# Nanobody mutations at a leucine-centred site on an AIM24 family protein

A leucine on a β-strand of the target, an AIM24 family protein from Actinomycetes, lay where all three CDR loops of the starting nanobody met. Every structure and outcome described here was computed, and none was measured.

Target sequence: MDLNLRGQSVTRVCFDATLTFLTSEDYEVRVETDASIQVPGGDLVLFGPESPGAAAVQLVSLVHDAVASAEVGSAGDLLISFESGAELAVAPNSDYEAWGLVGPSGSRVVCMPGGEIARWSEQ

Starting nanobody: EVQLVESGGGLVQPGGSLTLSCAASGFTFSDYVMAWYRQAPGKKRELVAYIWSSGGTNYMKSVKGRFTISRDNAKNSVYLQMNSLRAEDTAVYYCAAHTVKLEPPYWGQGTLVTVSS

In silico complex, binder last:
Amino acid sequence: MDLNLRGQSVTRVCFDATLTFLTSEDYEVRVETDASIQVPGGDLVLFGPESPGAAAVQLVSLVHDAVASAEVGSAGDLLISFESGAELAVAPNSDYEAWGLVGPSGSRVVCMPGGEIARWSEQ
Amino acid sequence: EVQLVESGGGLVQPGGSLTLSCAASGFTFSDYVMAWYRQAPGKKRELVAYIWSSGGTNYMKSVKGRFTISRDNAKNSVYLQMNSLRAEDTAVYYCAAHTVKLEPPYWGQGTLVTVSS
């Protein structure tokens, strides 16, 4: 499943109760479970949604990076590849929503508990 | 004491298959993301595949569709099934254990895979 974010740049990375990315087309990606980041030439770094931990430097480096692809796997996992070669992956969660995408028009895509994808159109 | 012990490496012909295994001890295995890395002569170590404790998997592009990572939490083991092997897959393969708790990963000592005629 393609989320159609190709070509958009990350304009903001927010760390609060969850991790949130904002894009140049005003999309919002929420990361609500454990995730991973790997930048080119680096090792895999894991982080939880409430604390970036060791991943903070890598996550900040995504600002101004462009999305090369954003896809949903058959398990409901999210994979975002960036033009720099960085990759962000979000695993599905059996108990909680794992991630979500909100569009500027109010469209939503949510990874439900267990990995099933729910979609809502704009109003 | 933390140990990660890789096995299953060896010499194999192009197009062949191998299964790598990594036995872990000294930590709570089910709390960790398990990964396989490889390092070819003269190159930097690169991530090959990893598997979340919940079972989700990720692969580097060049191995997607040929390699399969799996884990058995009851046996504290992670596996890499390598099919359709190519010469460029020749490397020392390392097992690693990653956590979100701000610690460096644990590393195994490596197992050599040679793909040659």
């Amino acid at each position: 499943m393609d989320l159609n974010l190709r070509g958009q740049s990350v304009t903001r990375v927010c760390f609060d109760a969850t991790l949130t990315f904002l894009t140049s087309e005003d999309y919002e990606v929420r990361v609500e479970t454990d995730a991973s980041i790997q930048v080119p030439g680096g090792d895999l770094v894991l982080f939880g949604p409430e604390s970036p931990g060791a991943a903070a430097v890598q996550l900040v480096s995504l600002v101004h990076d462009a999305v090369a692809s954003a896809e949903v796997g058959s398990a409901g996992d999210l994979l975002i590849s960036f033009e720099s070669g960085a990759e962000l992956a979000v695993a599905p969660n059996s108990d909680y929503e794992a991630w979500g995408l909100v569009g500027p028009s109010g469209s939503r895509v949510v990874c439900m508990p267990g990995g099933e994808i729910a979609r809502w159109s704009e109003q | 004491e933390v140990q990660l012990v890789e096995s299953g490496g060896g010499l194999v012909q192009p197009g062949g298959s191998l299964t790598l295994s990594c036995a872990a001890s000294g930590f709570t295995f089910s709390d960790y993301v398990m990964a396989w890395y490889r390092q070819a002569p003269g190159k930097k170590r690169e991530l090959v595949a990893y598997i979340w404790s919940s079972g989700g998997t990720n692969y580097m592009k060049s191995v997607k569709g040929r390699f399969t990572i799996s884990r058995d939490n009851a046996k504290n083991s992670v596996y890499l099934q390598m099919n359709s092997l190519r010469a460029e897959d020749t490397a020392v393969y390392y097992c690693a254990a990653h956590t979100v708790k701000l610690e460096p990963p644990y590393w195994g000592q490596g197992t050599l895979v040679t793909v040659s005629s």

That leucine, target Leu46, was surrounded by binder Val33, Trp52, His98 and Val100. Nearby, binder Leu47 and Tyr50 rested against target Leu44. Each step was compared with the parent sequence, meaning the best design up to that point.

## Step 1: N58M

Binder Asn58, in CDR2, grazed target Leu79 and Ala89. Methionine here was predicted to impair binding. The variant could not be placed reliably on the target, so no contacts explained why a longer, hydrophobic side chain did not suit these nonpolar neighbours.

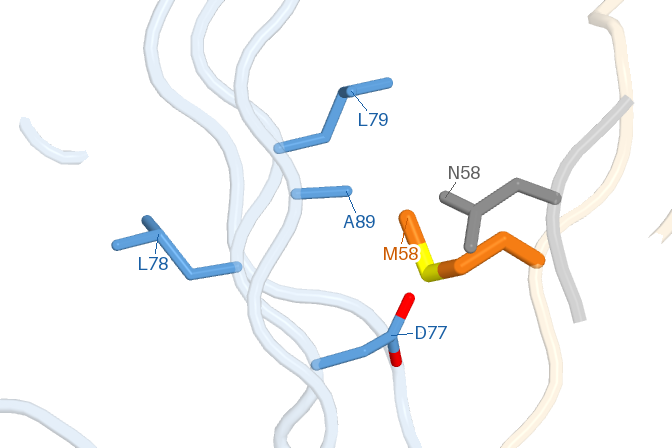
N58M near target Asp77, Leu79 and Ala89, with the old side chain in gray, the new one in orange and target residues in blue. Each close-up shows one of several predicted models, with close polar atoms joined by dashes; only those that persist from model to model count as bonds in the text.

## Step 2: W52F

Binder Trp52, also in CDR2, lay across target Asp34, Ala35, Ser36, Leu46 and Ala91. With phenylalanine, predicted affinity decreased sharply, and the binding mode became uncertain. A single aromatic ring was probably too small to span the surface that the indole had covered.

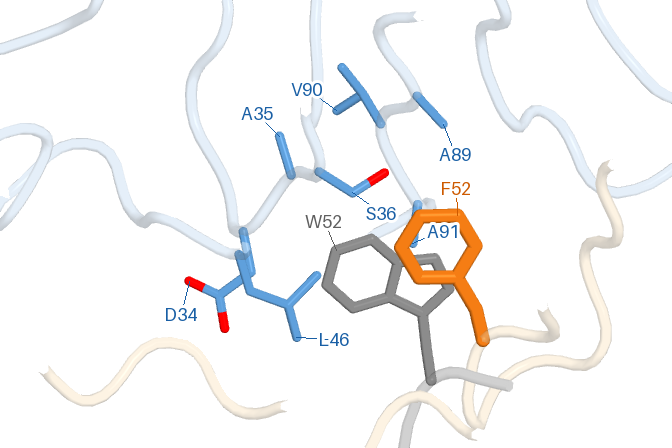
W52F with target Asp34, Ala35, Ser36, Leu46 and Ala91.

## Step 3: W52R

Arginine replaced the same tryptophan, which bridged target Leu46 and the Asp34–Ser36 stretch. The variant was a far poorer predicted binder and had no dependable pose. Arginine can pair with aspartate, but a flexible, charged chain seemed a poor substitute for broad ring packing.

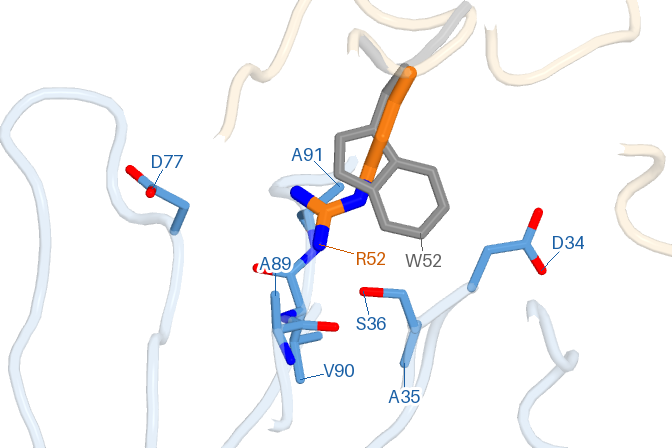
W52R laid onto the parent's pose, with target Asp34, Ser36, Asp77 and Ala91.

## Step 4: W52M

Methionine took the place of binder Trp52 against target Ala35, Leu46 and Ala91. Computed binding went down steeply, leaving no trustworthy interface to inspect. Hydrophobicity alone was apparently insufficient without the size and flat shape of the indole.

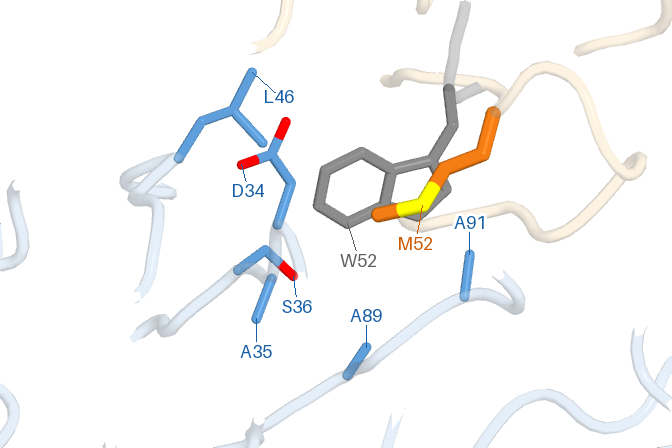
W52M beside target Asp34, Ala35, Ser36, Leu46 and Ala91.

## Step 5: W52I/T57K

Binder Trp52, on the patch around target Ser36, became isoleucine, while CDR2 Thr57, which had no lasting target contact, became lysine. The pair was predicted to destabilize the complex severely, and no reliable pose emerged. Losing the tryptophan could have accounted for this, although the effect of the lysine was not separated.

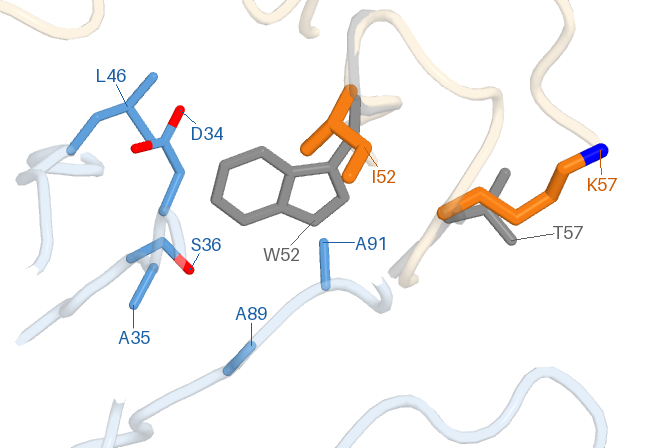
W52I/T57K laid onto the parent's pose, with target Asp34, Ser36, Leu46 and Ala91.

## Step 6: V33E/H98L

Binder Val33 in CDR1 and His98 in CDR3 both leaned on target Leu46. Changing them to glutamate and leucine, respectively, greatly decreased predicted affinity and left the docking unresolved. Burying a carboxylate against leucine was a plausible cost, but this step could not assign the loss to either mutation.

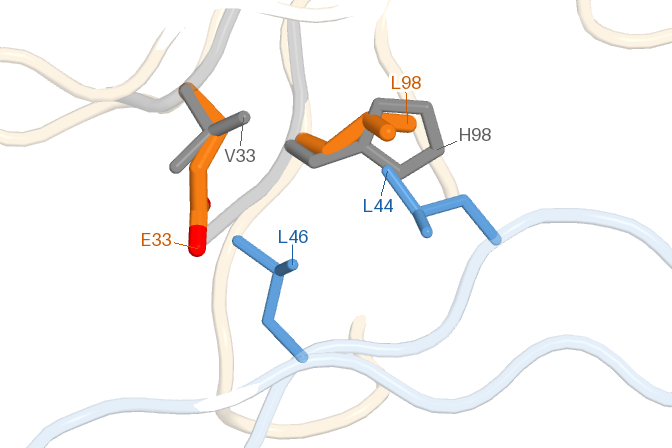
V33E/H98L laid onto the parent's pose, with target Leu44 and Leu46.

## Step 7: Y50A

Binder Tyr50, in CDR2, hydrogen-bonded to target Ser36 and packed against both Ser36 and Leu44. Alanine was predicted to impair binding severely. No credible pose remained, probably because a methyl group could supply neither the polar bond nor the aromatic surface.

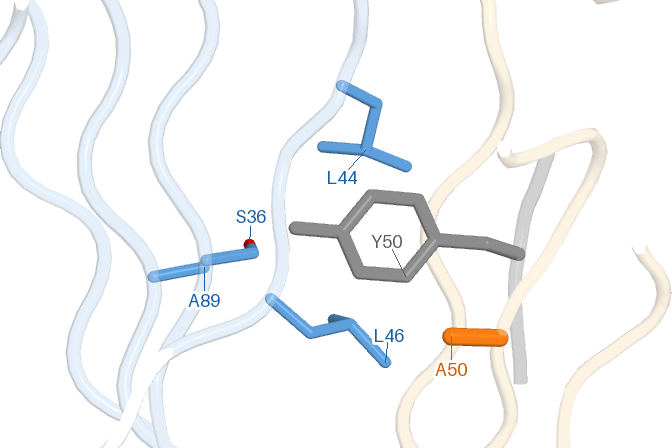
Y50A with target Ser36, Leu44, Leu46 and Ala89.

## Step 8: V33P

Proline replaced binder Val33, the CDR1 contact with target Leu46. Computed binding went far down, and the orientation of the nanobody was uncertain. Proline is also nonpolar, but it restricts the backbone and lacks an amide hydrogen, so it may have distorted this end of the loop.

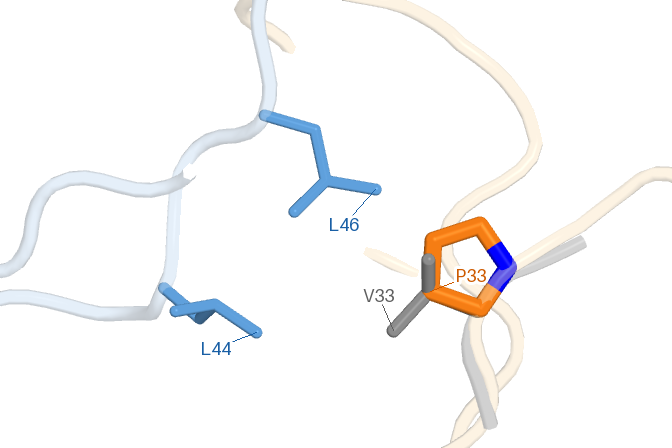
V33P laid onto the parent's pose, with target Leu44 and Leu46.

## Step 9: W52N

Binder Trp52, which reached from target Leu46 to Ala91, was exchanged for asparagine. The result was a poorer predicted binder without a settled pose. A small polar amide presumably left much of the patch uncovered, though why the loss was milder than with the other replacements remained unexplained.

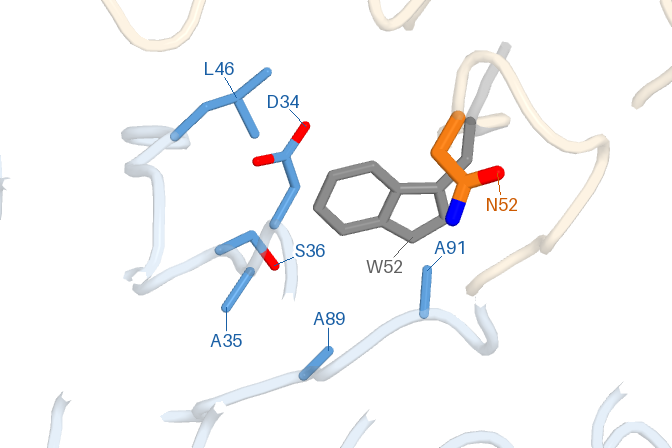
W52N laid onto the parent's pose, with target Asp34, Ser36, Leu46 and Ala91.

## Step 10: N58D

Binder Asn58, in light contact with target Leu79 and Ala89, became aspartate. This was predicted to destabilize the complex strongly, and the interface could not be modelled with confidence. Since the two side chains are nearly the same shape, negative charge beside a nonpolar patch, with target Asp77 in the vicinity, was the likely problem.

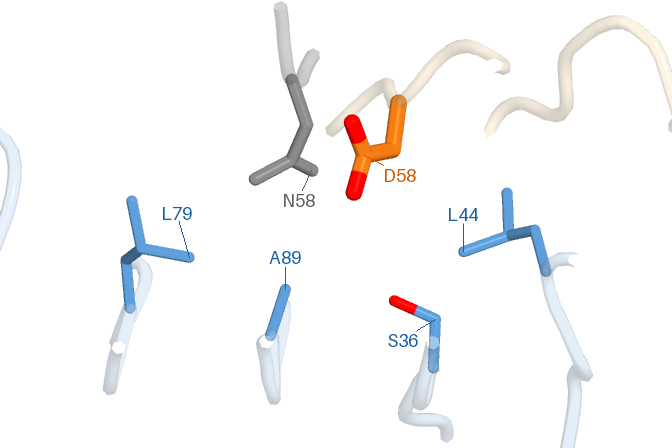
N58D with target Ser36, Leu44, Leu79 and Ala89.

## Step 11: T99S

Binder Thr99, in CDR3, only brushed target Leu46. Serine was predicted to improve binding, and T99S entered the parent sequence. Ser99 made the same faint contact, so the interface offered no direct explanation. Removing the β-branch may have let the loop settle more easily.

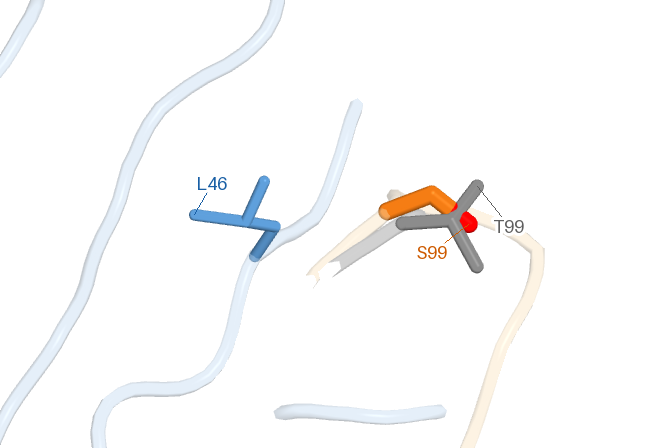
T99S beside target Leu46.

## Step 12: N58H

Histidine replaced binder Asn58 at the edge of target Leu79 and Ala89. Predicted affinity decreased. His58 packed more fully against Leu79, and binder Leu102 gained a contact with target Ala54. These additions did not explain the loss, and they showed that more contact need not mean better predicted binding.

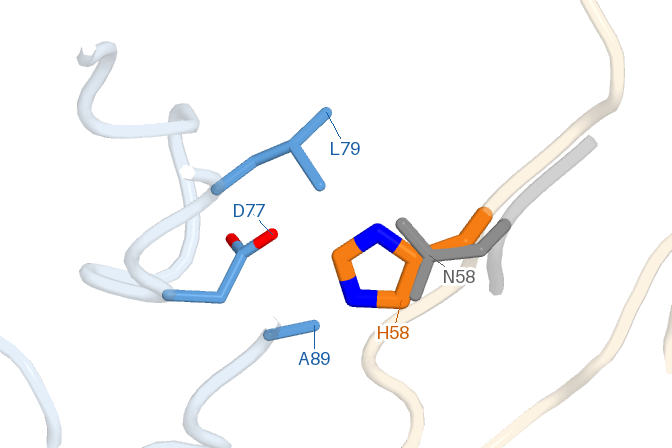
N58H with target Asp77, Leu79 and Ala89.

## Step 13: P104E

Binder Pro104, in CDR3, had no persistent contact with the target. With glutamate, computed binding went up, and P104E was carried forward alongside T99S. Glu104 made no steady contact either, suggesting an indirect effect, perhaps through a freer backbone or the altered charge of the loop.

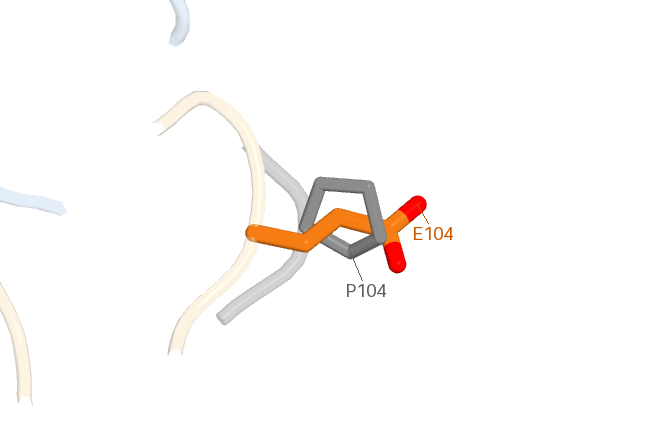
P104E, with no target residue close enough to be drawn.

## Step 14: N58I/V100G

Binder Asn58, skimming target Leu79 and Ala89, became isoleucine. CDR3 Val100, which in this parent lay against target Asp34, Leu46 and Phe47, became glycine. The double mutant was a much poorer predicted binder with no reliable placement. Glycine would remove hydrophobic packing and loosen the loop, but a contribution from Ile58 could not be excluded.

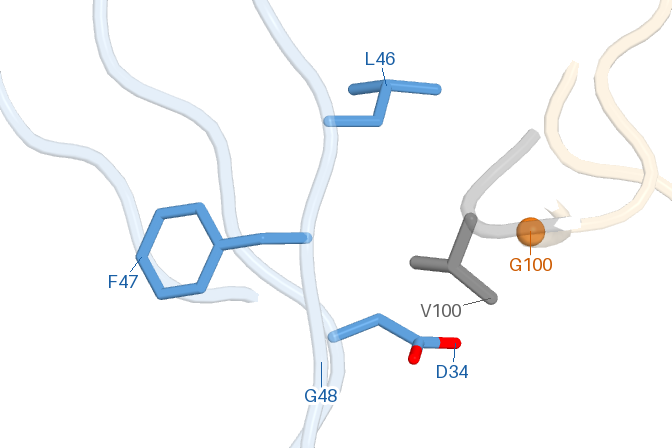
V100G with target Asp34, Leu46, Phe47 and Gly48.

## Step 15: N58V

Valine was substituted for binder Asn58, still in marginal contact with target Leu79 and Ala89. Predicted affinity was essentially unchanged, so the parent kept asparagine. Val58 lightly touched those residues and target Glu87. A compact, neutral side chain seemed to be tolerated where longer, bulkier or acidic ones had not been.

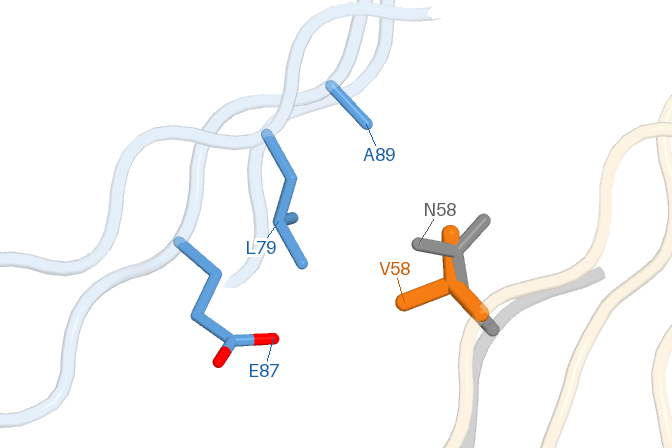
N58V with target Leu79, Glu87 and Ala89.

## Step 16: Y50D/S99W

Aspartate replaced binder Tyr50, the partner of target Ser36 and Leu44, and tryptophan replaced binder Ser99 at the fringe of target Leu46. Together they were predicted to impair binding greatly, and the pose was undetermined. Loss of the tyrosine ring may have been enough, as in step 7, although a bulky indole could also have crowded CDR3.

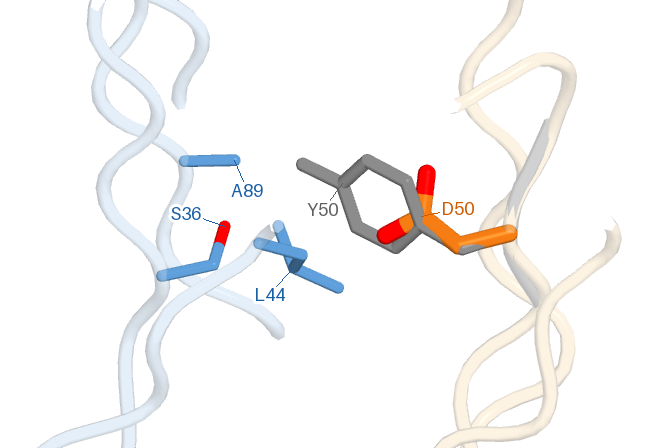
Y50D laid onto the parent's pose, with target Ser36, Leu44 and Ala89.

## Step 17: H98L/S99A

In the parent, binder His98 hydrogen-bonded to the backbone of target Leu44 and rested on Leu44 and Leu46, while binder Ser99 grazed Leu46. Changing them to leucine and alanine was predicted to stabilize the complex, and both mutations joined the parent sequence.

Leu98 packed against target Leu46, Ala99 touched it lightly, and binder Ser54 gained a contact with target Pro92. Binder Tyr37 lost its packing with target Asp43 and its hydrogen bond to the Leu44 backbone, and binder Arg45 lost a salt bridge to Asp43. A better nonpolar fit around Leu46 may have outweighed these losses. The result also pointed to V33E as the likelier cause of the loss in step 6, though the background differed.

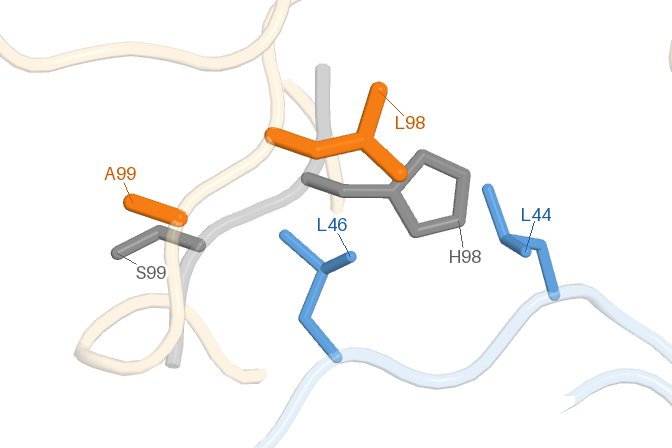
H98L/S99A with target Leu44 and Leu46.

## Step 18: G56V/L98H

Binder Gly56, in CDR2 and just within reach of target Ala75 and Asp77, became valine, while binder Leu98, on target Leu46, reverted to histidine. Computed binding stayed about level, and the parent was retained.

Val56 packed against target Asp77, and His98 against Leu44 and Leu46. The contacts of binder Tyr37 and Arg45 returned, but binder Trp52 lost target Leu46 and Ala89, and binder Ser54 lost Pro92. Gains and losses may have cancelled.

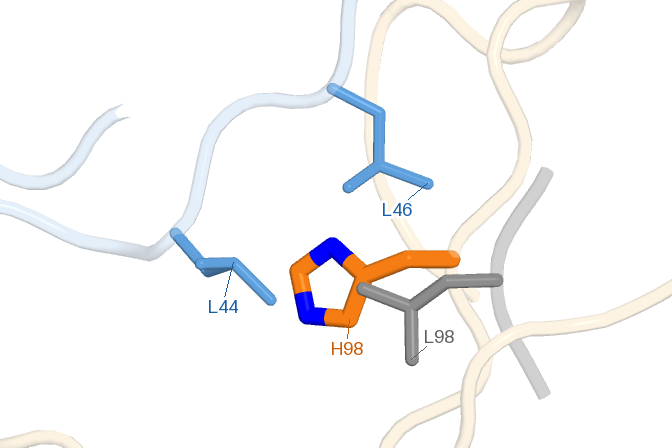
L98H with target Leu44 and Leu46.

## Step 19: L98H

Binder Leu98, against target Leu46, was changed to histidine on its own. Predicted affinity decreased sharply. His98 contacted target Leu44 and Leu46, and binder Val100 reached target Asp34, but binder Trp52 again lost its hold on Leu46.

This suggested that leucine, more than Ala99, had driven the gain in step 17, perhaps by supporting the nonpolar cluster around target Leu46. It also implied that Val56 had compensated for the histidine in step 18, although Val56 was never tested together with Leu98.

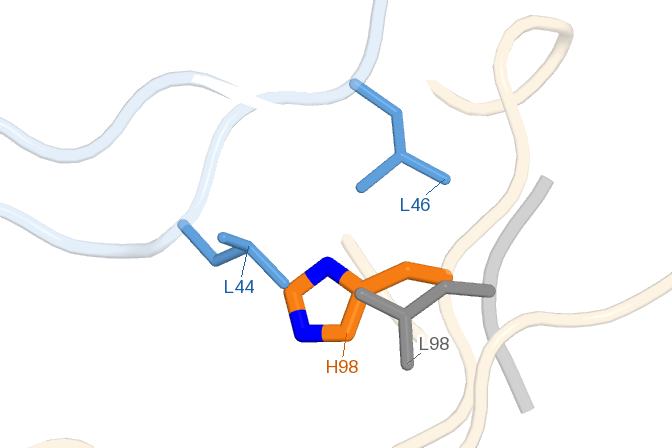
L98H beside target Leu44 and Leu46.

## The H98L/T99A/P104E design

The best design was the one from step 17, which differed from the start by H98L/T99A/P104E. It was a far better predicted binder than the starting nanobody, and its interface was modelled with confidence.

Final sequence: EVQLVESGGGLVQPGGSLTLSCAASGFTFSDYVMAWYRQAPGKKRELVAYIWSSGGTNYMKSVKGRFTISRDNAKNSVYLQMNSLRAEDTAVYYCAALAVKLEEPYWGQGTLVTVSS

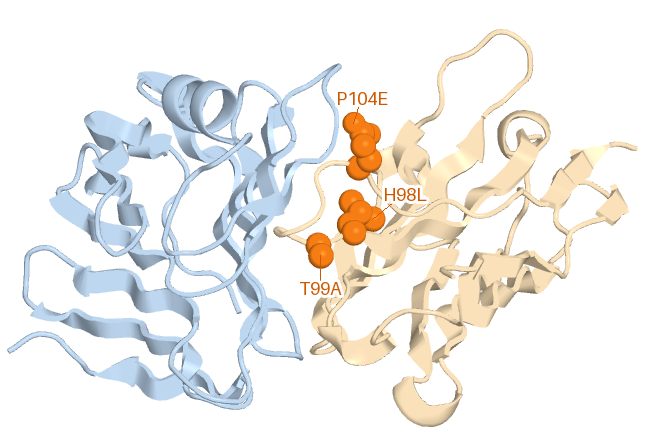
The whole final complex, with the target in pale blue, the binder in pale orange and the side chains that differ from the start as orange spheres.

## What the predictions favored

The predictions favored a nonpolar enclosure for target Leu46, built from binder Val33, Trp52, Leu98 and Val100, with Val100 extending to target Phe47 and Gly48. Position 52 called for tryptophan, whose indole also covered target Asp34–Ser36 and Ala89–Ala91, and no replacement tried matched it. Tyrosine suited position 50, where it hydrogen-bonded to target Ser36 and joined binder Leu47 against target Leu44. Binder Ser54 added a hydrogen bond to the backbone of target Pro92, though it was never varied.

Around this core, the predictions favored a compact, neutral residue at binder position 58, a small one at 99, and glutamate over proline at 104. They disfavored proline at 33, alanine at 50, aspartate, methionine or histidine at 58, and a lone return to histidine at 98. Glutamate at 33, aspartate at 50, tryptophan at 99 and glycine at 100 also looked best avoided, though each was seen only alongside a second mutation.